The target is an iron-sulfur cluster assembly protein from Planktomarina temperata.

Target sequence: MPIDRSDILAALARLQLPDGGDLVSRDFIRAVVVEGEAVRFVIEAPTPEIALKLADIRAAAEQIVMQLDGVSSVTAVVTAHEQKAAPPNLKVGGHPKPQDGPLKVPGVNRVVAIASGKGGGG

Starting minibinder sequence: GPPEDYIEAVQIFQLMFFMRAIIRYIPRMKDIERLEEELEDLEEDLKKSKSRMLRMVLRGIIRYLKRIIRRLRFRRRRRRRRRRRRQ

In silico complex, binder last:
């Protein structure tokens, strides 16, 4: 019985992520390819920050899949989809989408600089 | 900065190695139906993928699989034509 994608996904679903869920329920798994006894897949994280946190998870995922009968090598790669950031091209003359965090007002890059706390006179 | 550049460079090298390994080690599978299932799964993954590098790798793998499947289908049709000619 050859190992297929559903077997791989079932094994990966057993690995619980620290922030809840698993690689499969969070829909992070991509490009599962089975070639004989070699399994390869990609973990696509939604941000580079999450991708960094998945480095240990990648190793654990490889070990879980390695335990399957008929698997003799496993390769997992972590990548992030943040690379699609090309905001000005996609919107012609429109306003950029709002960002999380502090309000950014165009033309107001004035960060309150209190470097001269003594008023220069002091 | 350096951390972001390093992560991207590592991802690029790992994905390129991933693609080369698949192309080099994919056996000449005779099971066209299984290859078609794998192709469908990968095409669905491509629709969901947002990473530029991952999409590039997926397109390469998909193109390779389509070429293999087409080759196997052509050989299957050719065998039918040869059998008719021998009769």

Everything we say here about structures and binding comes from computational prediction, and none of it from measurement.

## Design 1: Q14Y, F18D, S49Q

Applied to the starting binder, our first parent sequence, Q14Y, F18D and S49Q are predicted to disfavor binding. In the parent's first helix, Q14 rests on target V77, and F18 lies against target A31, R40, F41, V42 and V77. Loop residue S49 only grazes the target. The variant has no reliable pose. A charged aspartate on that largely nonpolar patch is a plausible cause, but the replacements come together, so we cannot be sure. We keep the parent.

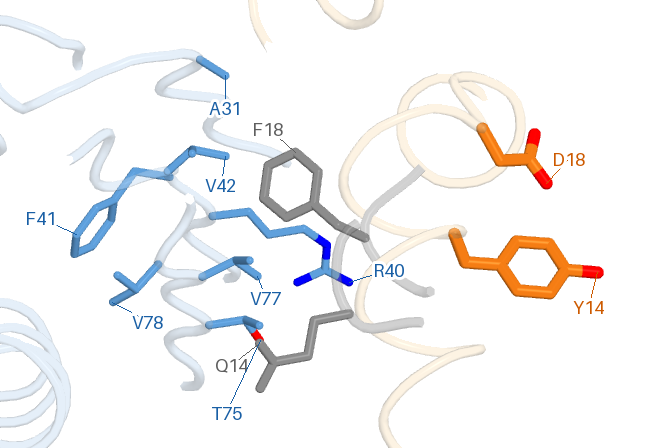
F18D and Q14Y near target R40, V42 and V77, with old side chains gray, new ones orange and target residues blue. Dashes in these pictures mark polar contacts in a single prediction; the description keeps to bonds found in a majority of the models.

## Design 2: A21I, D45E, S51W

With A21I, D45E and S51W, the binder is likely looser than the parent, which stays. Binder A21 sits against target R40. D45, in the second helix, pairs with target R5 and hydrogen-bonds to the backbone of A31, while binder S51 bonds to target E44 and A80. Each replacement is larger, so crowding may explain why no dependable pose emerges.

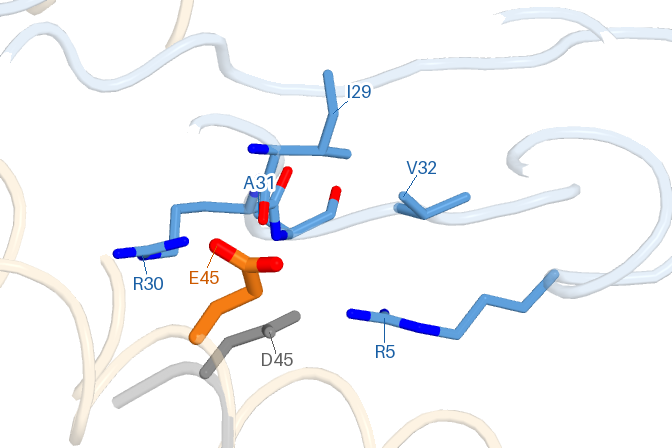
D45E beside target R5, R30 and A31.

## Design 3: Q11E, A21D, E38I

Against the parent, Q11E, A21D and E38I likely lose on binding, and we drop them. Binder Q11 touches target T79, A21 touches target R40, and E38 hydrogen-bonds to the backbone of target V34. Isoleucine cannot make that side-chain bond, and the other replacements add negative charge at the interface. With no trustworthy pose, we cannot tell which matters.

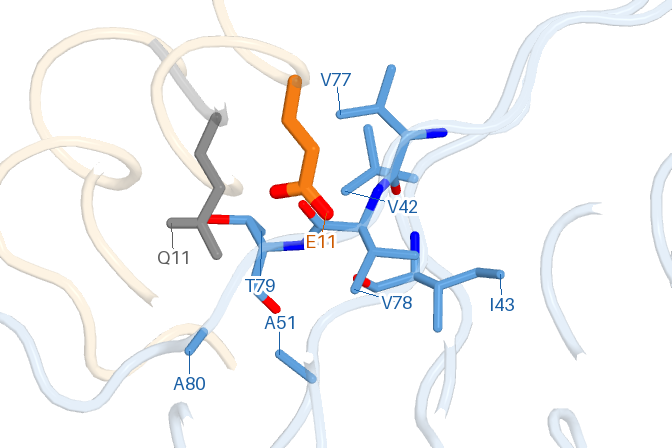
Q11E near target V77 and T79.

## Design 4: K50R, M53V

Relative to the parent, K50R and M53V strengthen the predicted association. In the binder's loop, arginine does what lysine did, bonding through its backbone to target E44 and leaning on H81. Position 53, in the third helix, has no lasting contact before or after. The pose shifts, but the contacts do not explain the gain. This becomes the parent sequence.

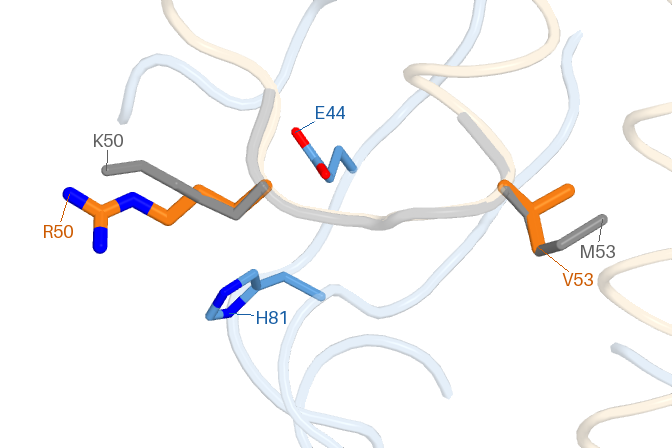
K50R and M53V, with target E44 and H81.

## Design 5: F18H, I26N, R50N

The change to F18H, I26N and R50N is predicted to hurt binding badly, so the parent stands. Binder I26 has no steady contact in this parent, but R50 rests on target H81, and F18 covers target R40, F41, V42 and V77. Histidine is smaller and more polar than phenylalanine and may suit that surface poorly, though the variant gives no firm pose to inspect.

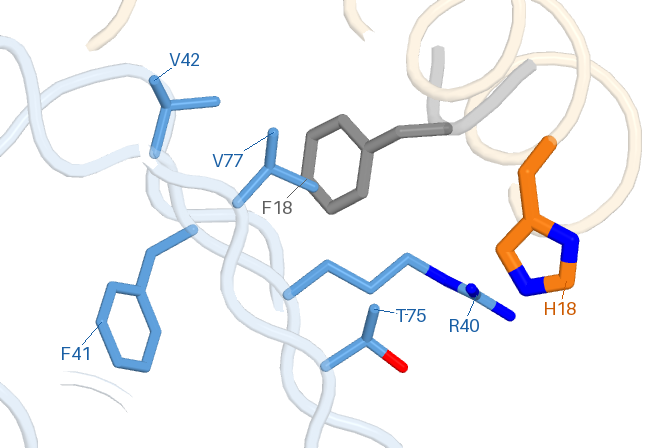
F18H against target R40, F41, V42 and V77.

## Design 6: D5Y, D45R, K48N

Against the parent, the D5Y, D45R and K48N variant loses heavily on predicted affinity and is discarded. Binder D5 makes no regular contact, whereas D45 forms a salt bridge with target R5, and K48 forms one with target D27. Arginine at 45 would bring positive charge toward target R5 and R30, and asparagine at 48 has no charge to offer. That may be why no reliable pose appears.

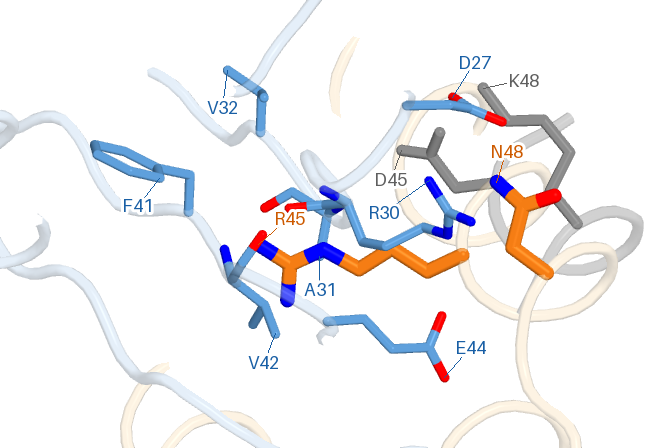
D45R and K48N near target D27, R30 and A31.

## Design 7: Y25M

Applied to the parent, Y25M strongly favors binding in the prediction. The tyrosine, in the first helix, only brushes target E35. Methionine packs against target V33, E35, A38 and R40, so its flexible, nonpolar chain seems to fit this strand surface better than a rigid ring. Binder F18 also reaches target A31, and binder R28 gains a salt bridge with target E35. We carry Y25M forward.

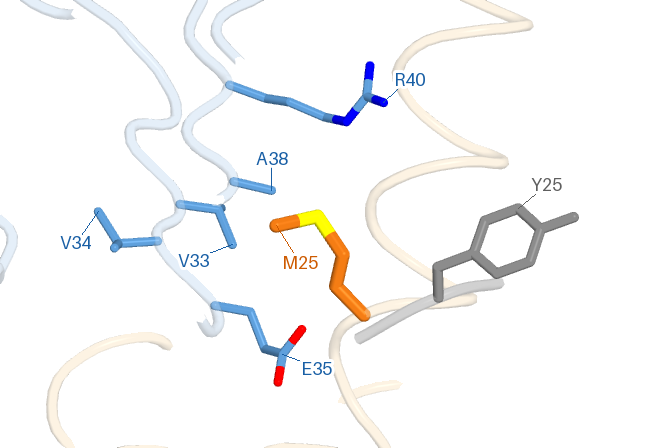
Y25M among target V33, E35, A38 and R40.

## Design 8: K48E, S49K

With K48E and S49K, the binder is likely much looser, and we stay with the parent. There, binder K48 lies against target D27 and R30 and pairs with the aspartate, while binder S49 skims target R30 and E44. The variant finds no convincing pose. Glutamate would turn the attraction to D27 into repulsion, although the new lysine may also contribute.

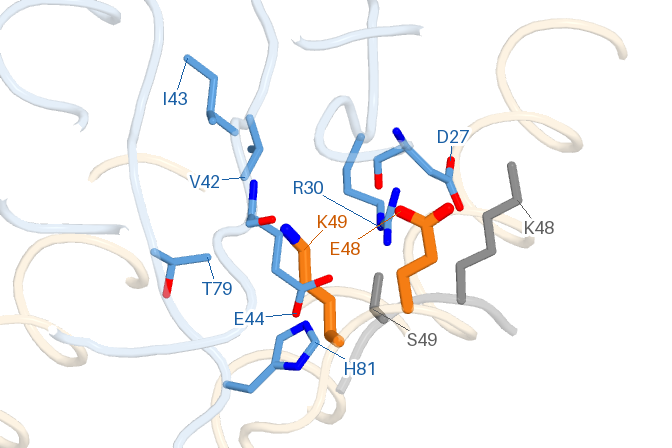
K48E and S49K near target D27, R30 and E44.

## Design 9: F18R, L42H, S51R

Against the parent, F18R, L42H and S51R likely lose by a wide margin, so none is kept. The binder adopts a different pose. Its H42 touches target A31 as leucine did, and its R51 keeps the backbone bond to target E44 while reaching E82. R18, however, holds none of phenylalanine's contacts, which suggests that this patch does not welcome a charged side chain.

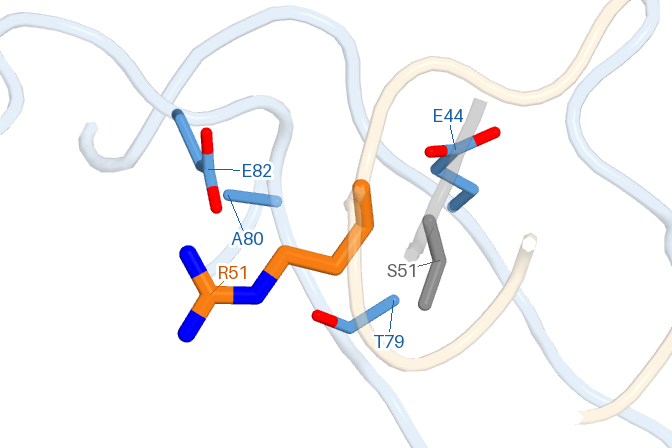
S51R beside target E44 and E82.

## Design 10: I22T

Relative to the parent, I22T weakens the predicted association. Isoleucine, in the first helix, spans target V33 and R40, but the smaller, more polar threonine reaches only V33. Binder R28 also loses its salt bridge with target E35. New contacts appear at binder I7, Q11 and L58, yet apparently do not compensate. We keep isoleucine.

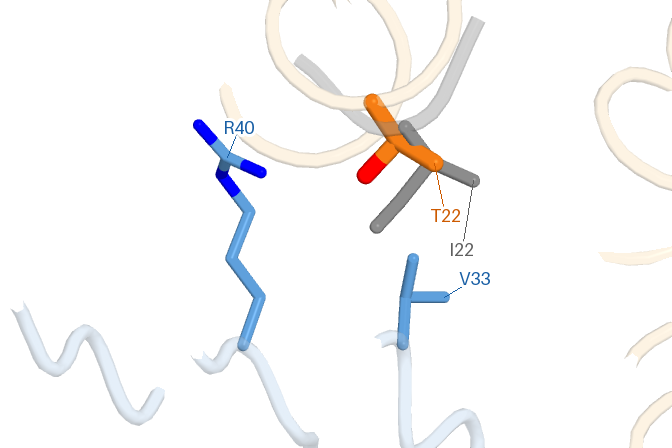
I22T with target V33 and R40.

## Design 11: M25Y, E38L, R52K

The change to M25Y, E38L and R52K is predicted to be about neutral, and the parent stays. In a shifted pose, binder Y25 touches target E35 and bonds to the backbone of G36, but gives up methionine's packing on V33, A38 and R40. Binder L38, like the glutamate, only grazes target V32 and V33. Binder K52 trades a salt bridge with target E82 for a backbone bond and packing. Since Y25M alone helps so much, the other replacements may be offsetting its reversal.

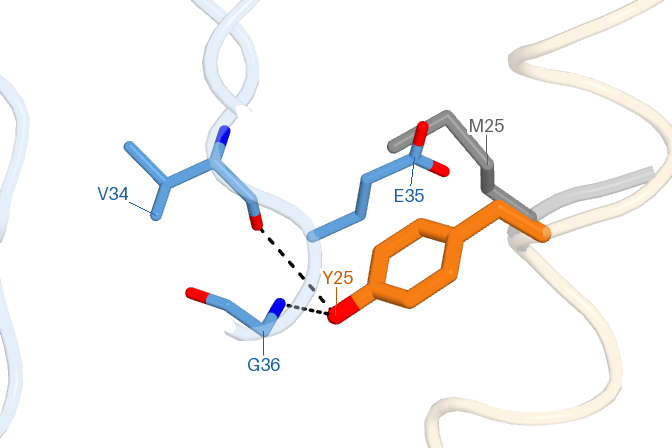
M25Y near target V34, E35 and G36.

## Design 12: E38D, D41G, D45E

Against the parent, the E38D, D41G and D45E variant loses heavily on predicted affinity, and we set it aside. Binder D41 and D45 both pair with target R5 in the parent. Now neither position does, although E45 still bonds to the backbone of target A31. Binder D38 has no steady contact. The pose shifts, and binder F18 leaves target A31 and V42. We can infer that these acids help position the second helix.

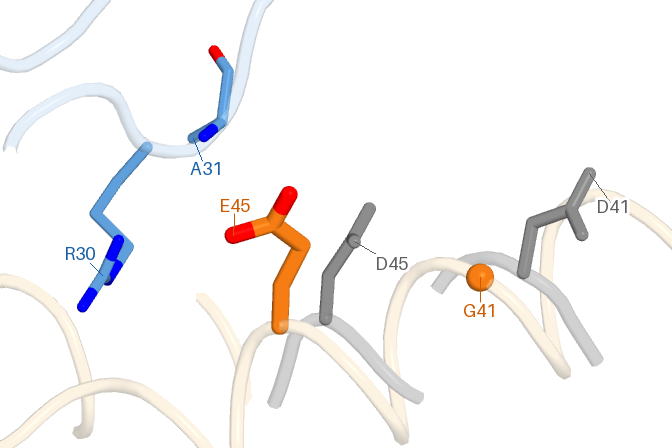
D45E and D41G, with target R30 and A31.

## Design 13: P3I

Applied to the parent, P3I is predicted to be roughly binding-neutral. Neither proline nor isoleucine, in the binder's N-terminal loop, holds a contact with the target. The pose shifts somewhat, but the replacement appears to add nothing to the interface, and we keep proline.

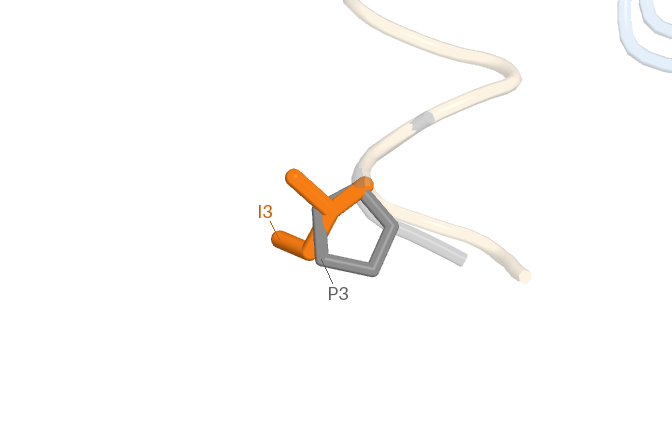
P3I, with no target residue close enough to be drawn.

## Design 14: M25L, E38D

With M25L and E38D, the binder is likely much looser than the parent, which we retain. Binder L25 keeps only target E35, losing V33, A38 and R40, and D38 loses glutamate's light touch on target V32 and V33. As the pose shifts, binder R28 and M29 also leave target E35. Branched leucine may lack methionine's reach, though E38D could share the cost.

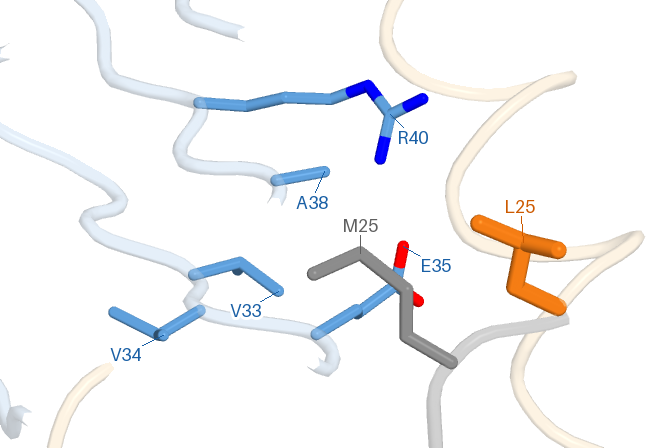
M25L near target V33, E35, A38 and R40.

## Design 15: R52H

Against the parent, R52H likely ties on binding. Arginine, in the binder's third helix, forms a salt bridge with target E82, while histidine has no lasting contact in the shifted pose. That bridge therefore seems to be worth little, as is common for exposed charge pairs. The parent is unchanged.

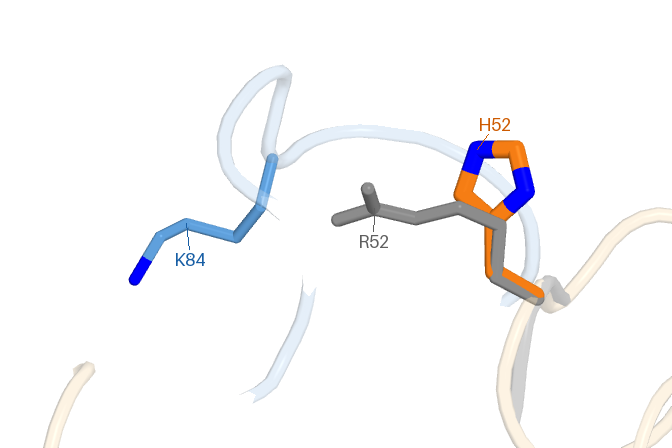
R52H with target K84.

## Design 16: E4F, E38L, R52K

Relative to the parent, E4F, E38L and R52K strengthen the predicted association. Binder E4 grazes target R110, and F4 has no steady contact. Binder K52 merely brushes target E82, where arginine made a salt bridge. Binder L38 now packs on target V33, which glutamate only skimmed. That nonpolar contact is a plausible source of the gain, but no design isolates it. All three replacements enter the parent sequence.

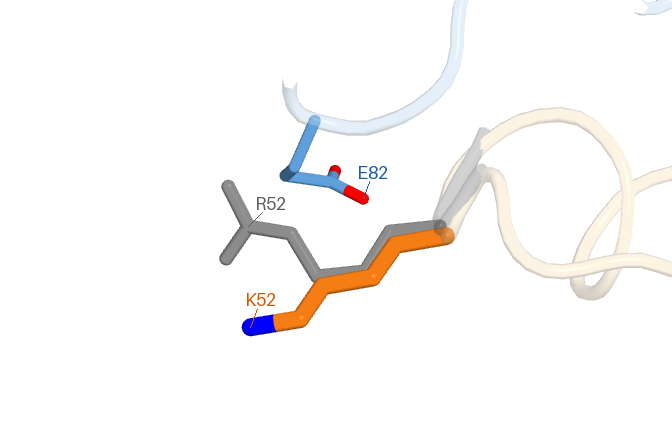
R52K beside target E82.

## Design 17: I7Q, I22T

The change to I7Q and I22T is predicted to hurt binding, so we keep the parent. Binder position 7 goes from no steady contact to a faint one with target L52, and binder S49 gains a hydrogen bond to target R30. T22 again keeps target V33 but loses R40, echoing the result of I22T alone.

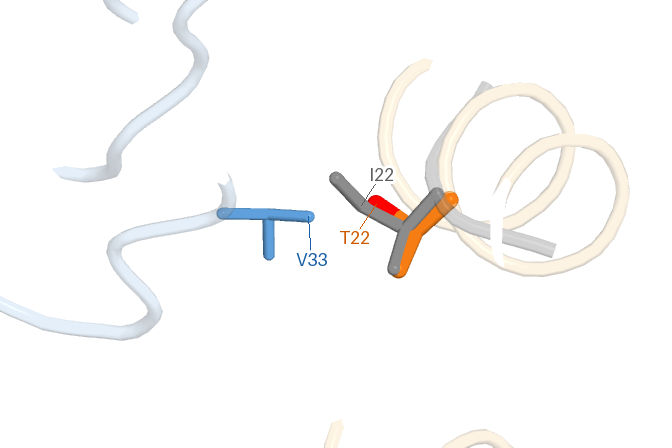
I22T beside target V33.

## Design 18: F18M

Against the parent, the F18M variant loses heavily on predicted affinity. Phenylalanine covers target A31, R40, F41, V42 and V77, and with methionine there is no reliable pose. This replacement stands alone and is still nonpolar, so hydrophobicity seems insufficient here. The broad, flat ring probably matters, and we keep it.

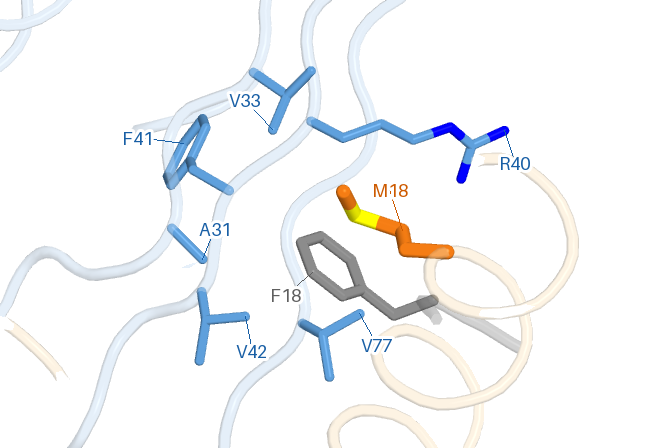
F18M near target A31, R40, F41, V42 and V77.

## Design 19: A21Q, Y64E

Applied to the parent, A21Q and Y64E are predicted to be about binding-neutral. Binder A21 packs on target R40, which glutamine only brushes. Position 64, in the third helix, has no steady contact either way. The pose shifts and binder M25 loses target V33, without an evident penalty. The parent stays.

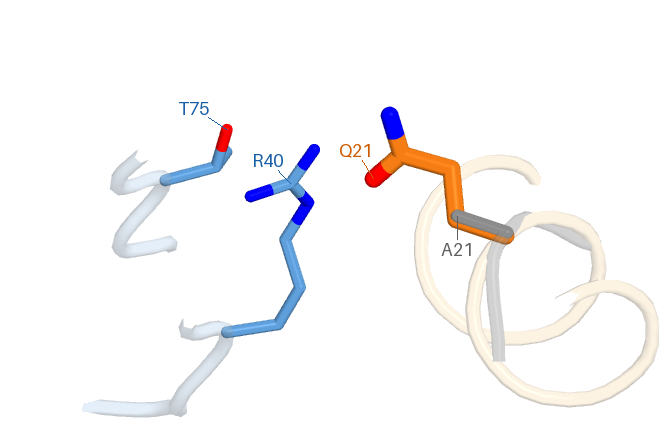
A21Q with target R40 and T75.

## What this target wants

The best sequence overall is design 16, which carries E4F, Y25M, E38L, K50R, R52K and M53V. It has a confidently modelled interface and is predicted to bind far better than the start.

Final sequence: GPPFDYIEAVQIFQLMFFMRAIIRMIPRMKDIERLEELLEDLEEDLKKSRSKVLRMVLRGIIRYLKRIIRRLRFRRRRRRRRRRRRQ

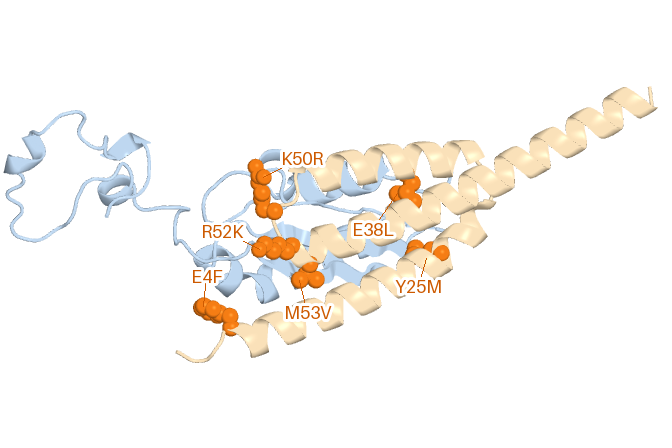
The final complex, with the target pale blue, the binder pale orange and side chains that differ from the start as orange spheres.

The predictions favor a nonpolar face on the binder's first helix, laid across the target's strands. The clearest preferences are phenylalanine at 18, over target A31, R40, F41, V42 and V77; isoleucine at 22, spanning target V33 and R40; and methionine at 25, reaching target V33, E35, A38 and R40. Binder L15, L38, L42 and L54 extend this packing, though none is tested alone.

Around that core, the predictions favor complementary charge: binder D41 near target R5, D45 by target R30 and the A31 backbone, and K48 against target D27. That evidence comes from combined replacements. The loop backbone at binder 50 and 51 holds target E44, while binder positions 3, 52 and 64 appear more forgiving.

What the predictions suggest avoiding is giving up the phenylalanine at 18, putting a small polar residue at 22, exchanging methionine at 25 for tyrosine or probably leucine, and removing or reversing the charges at 41, 45 and 48.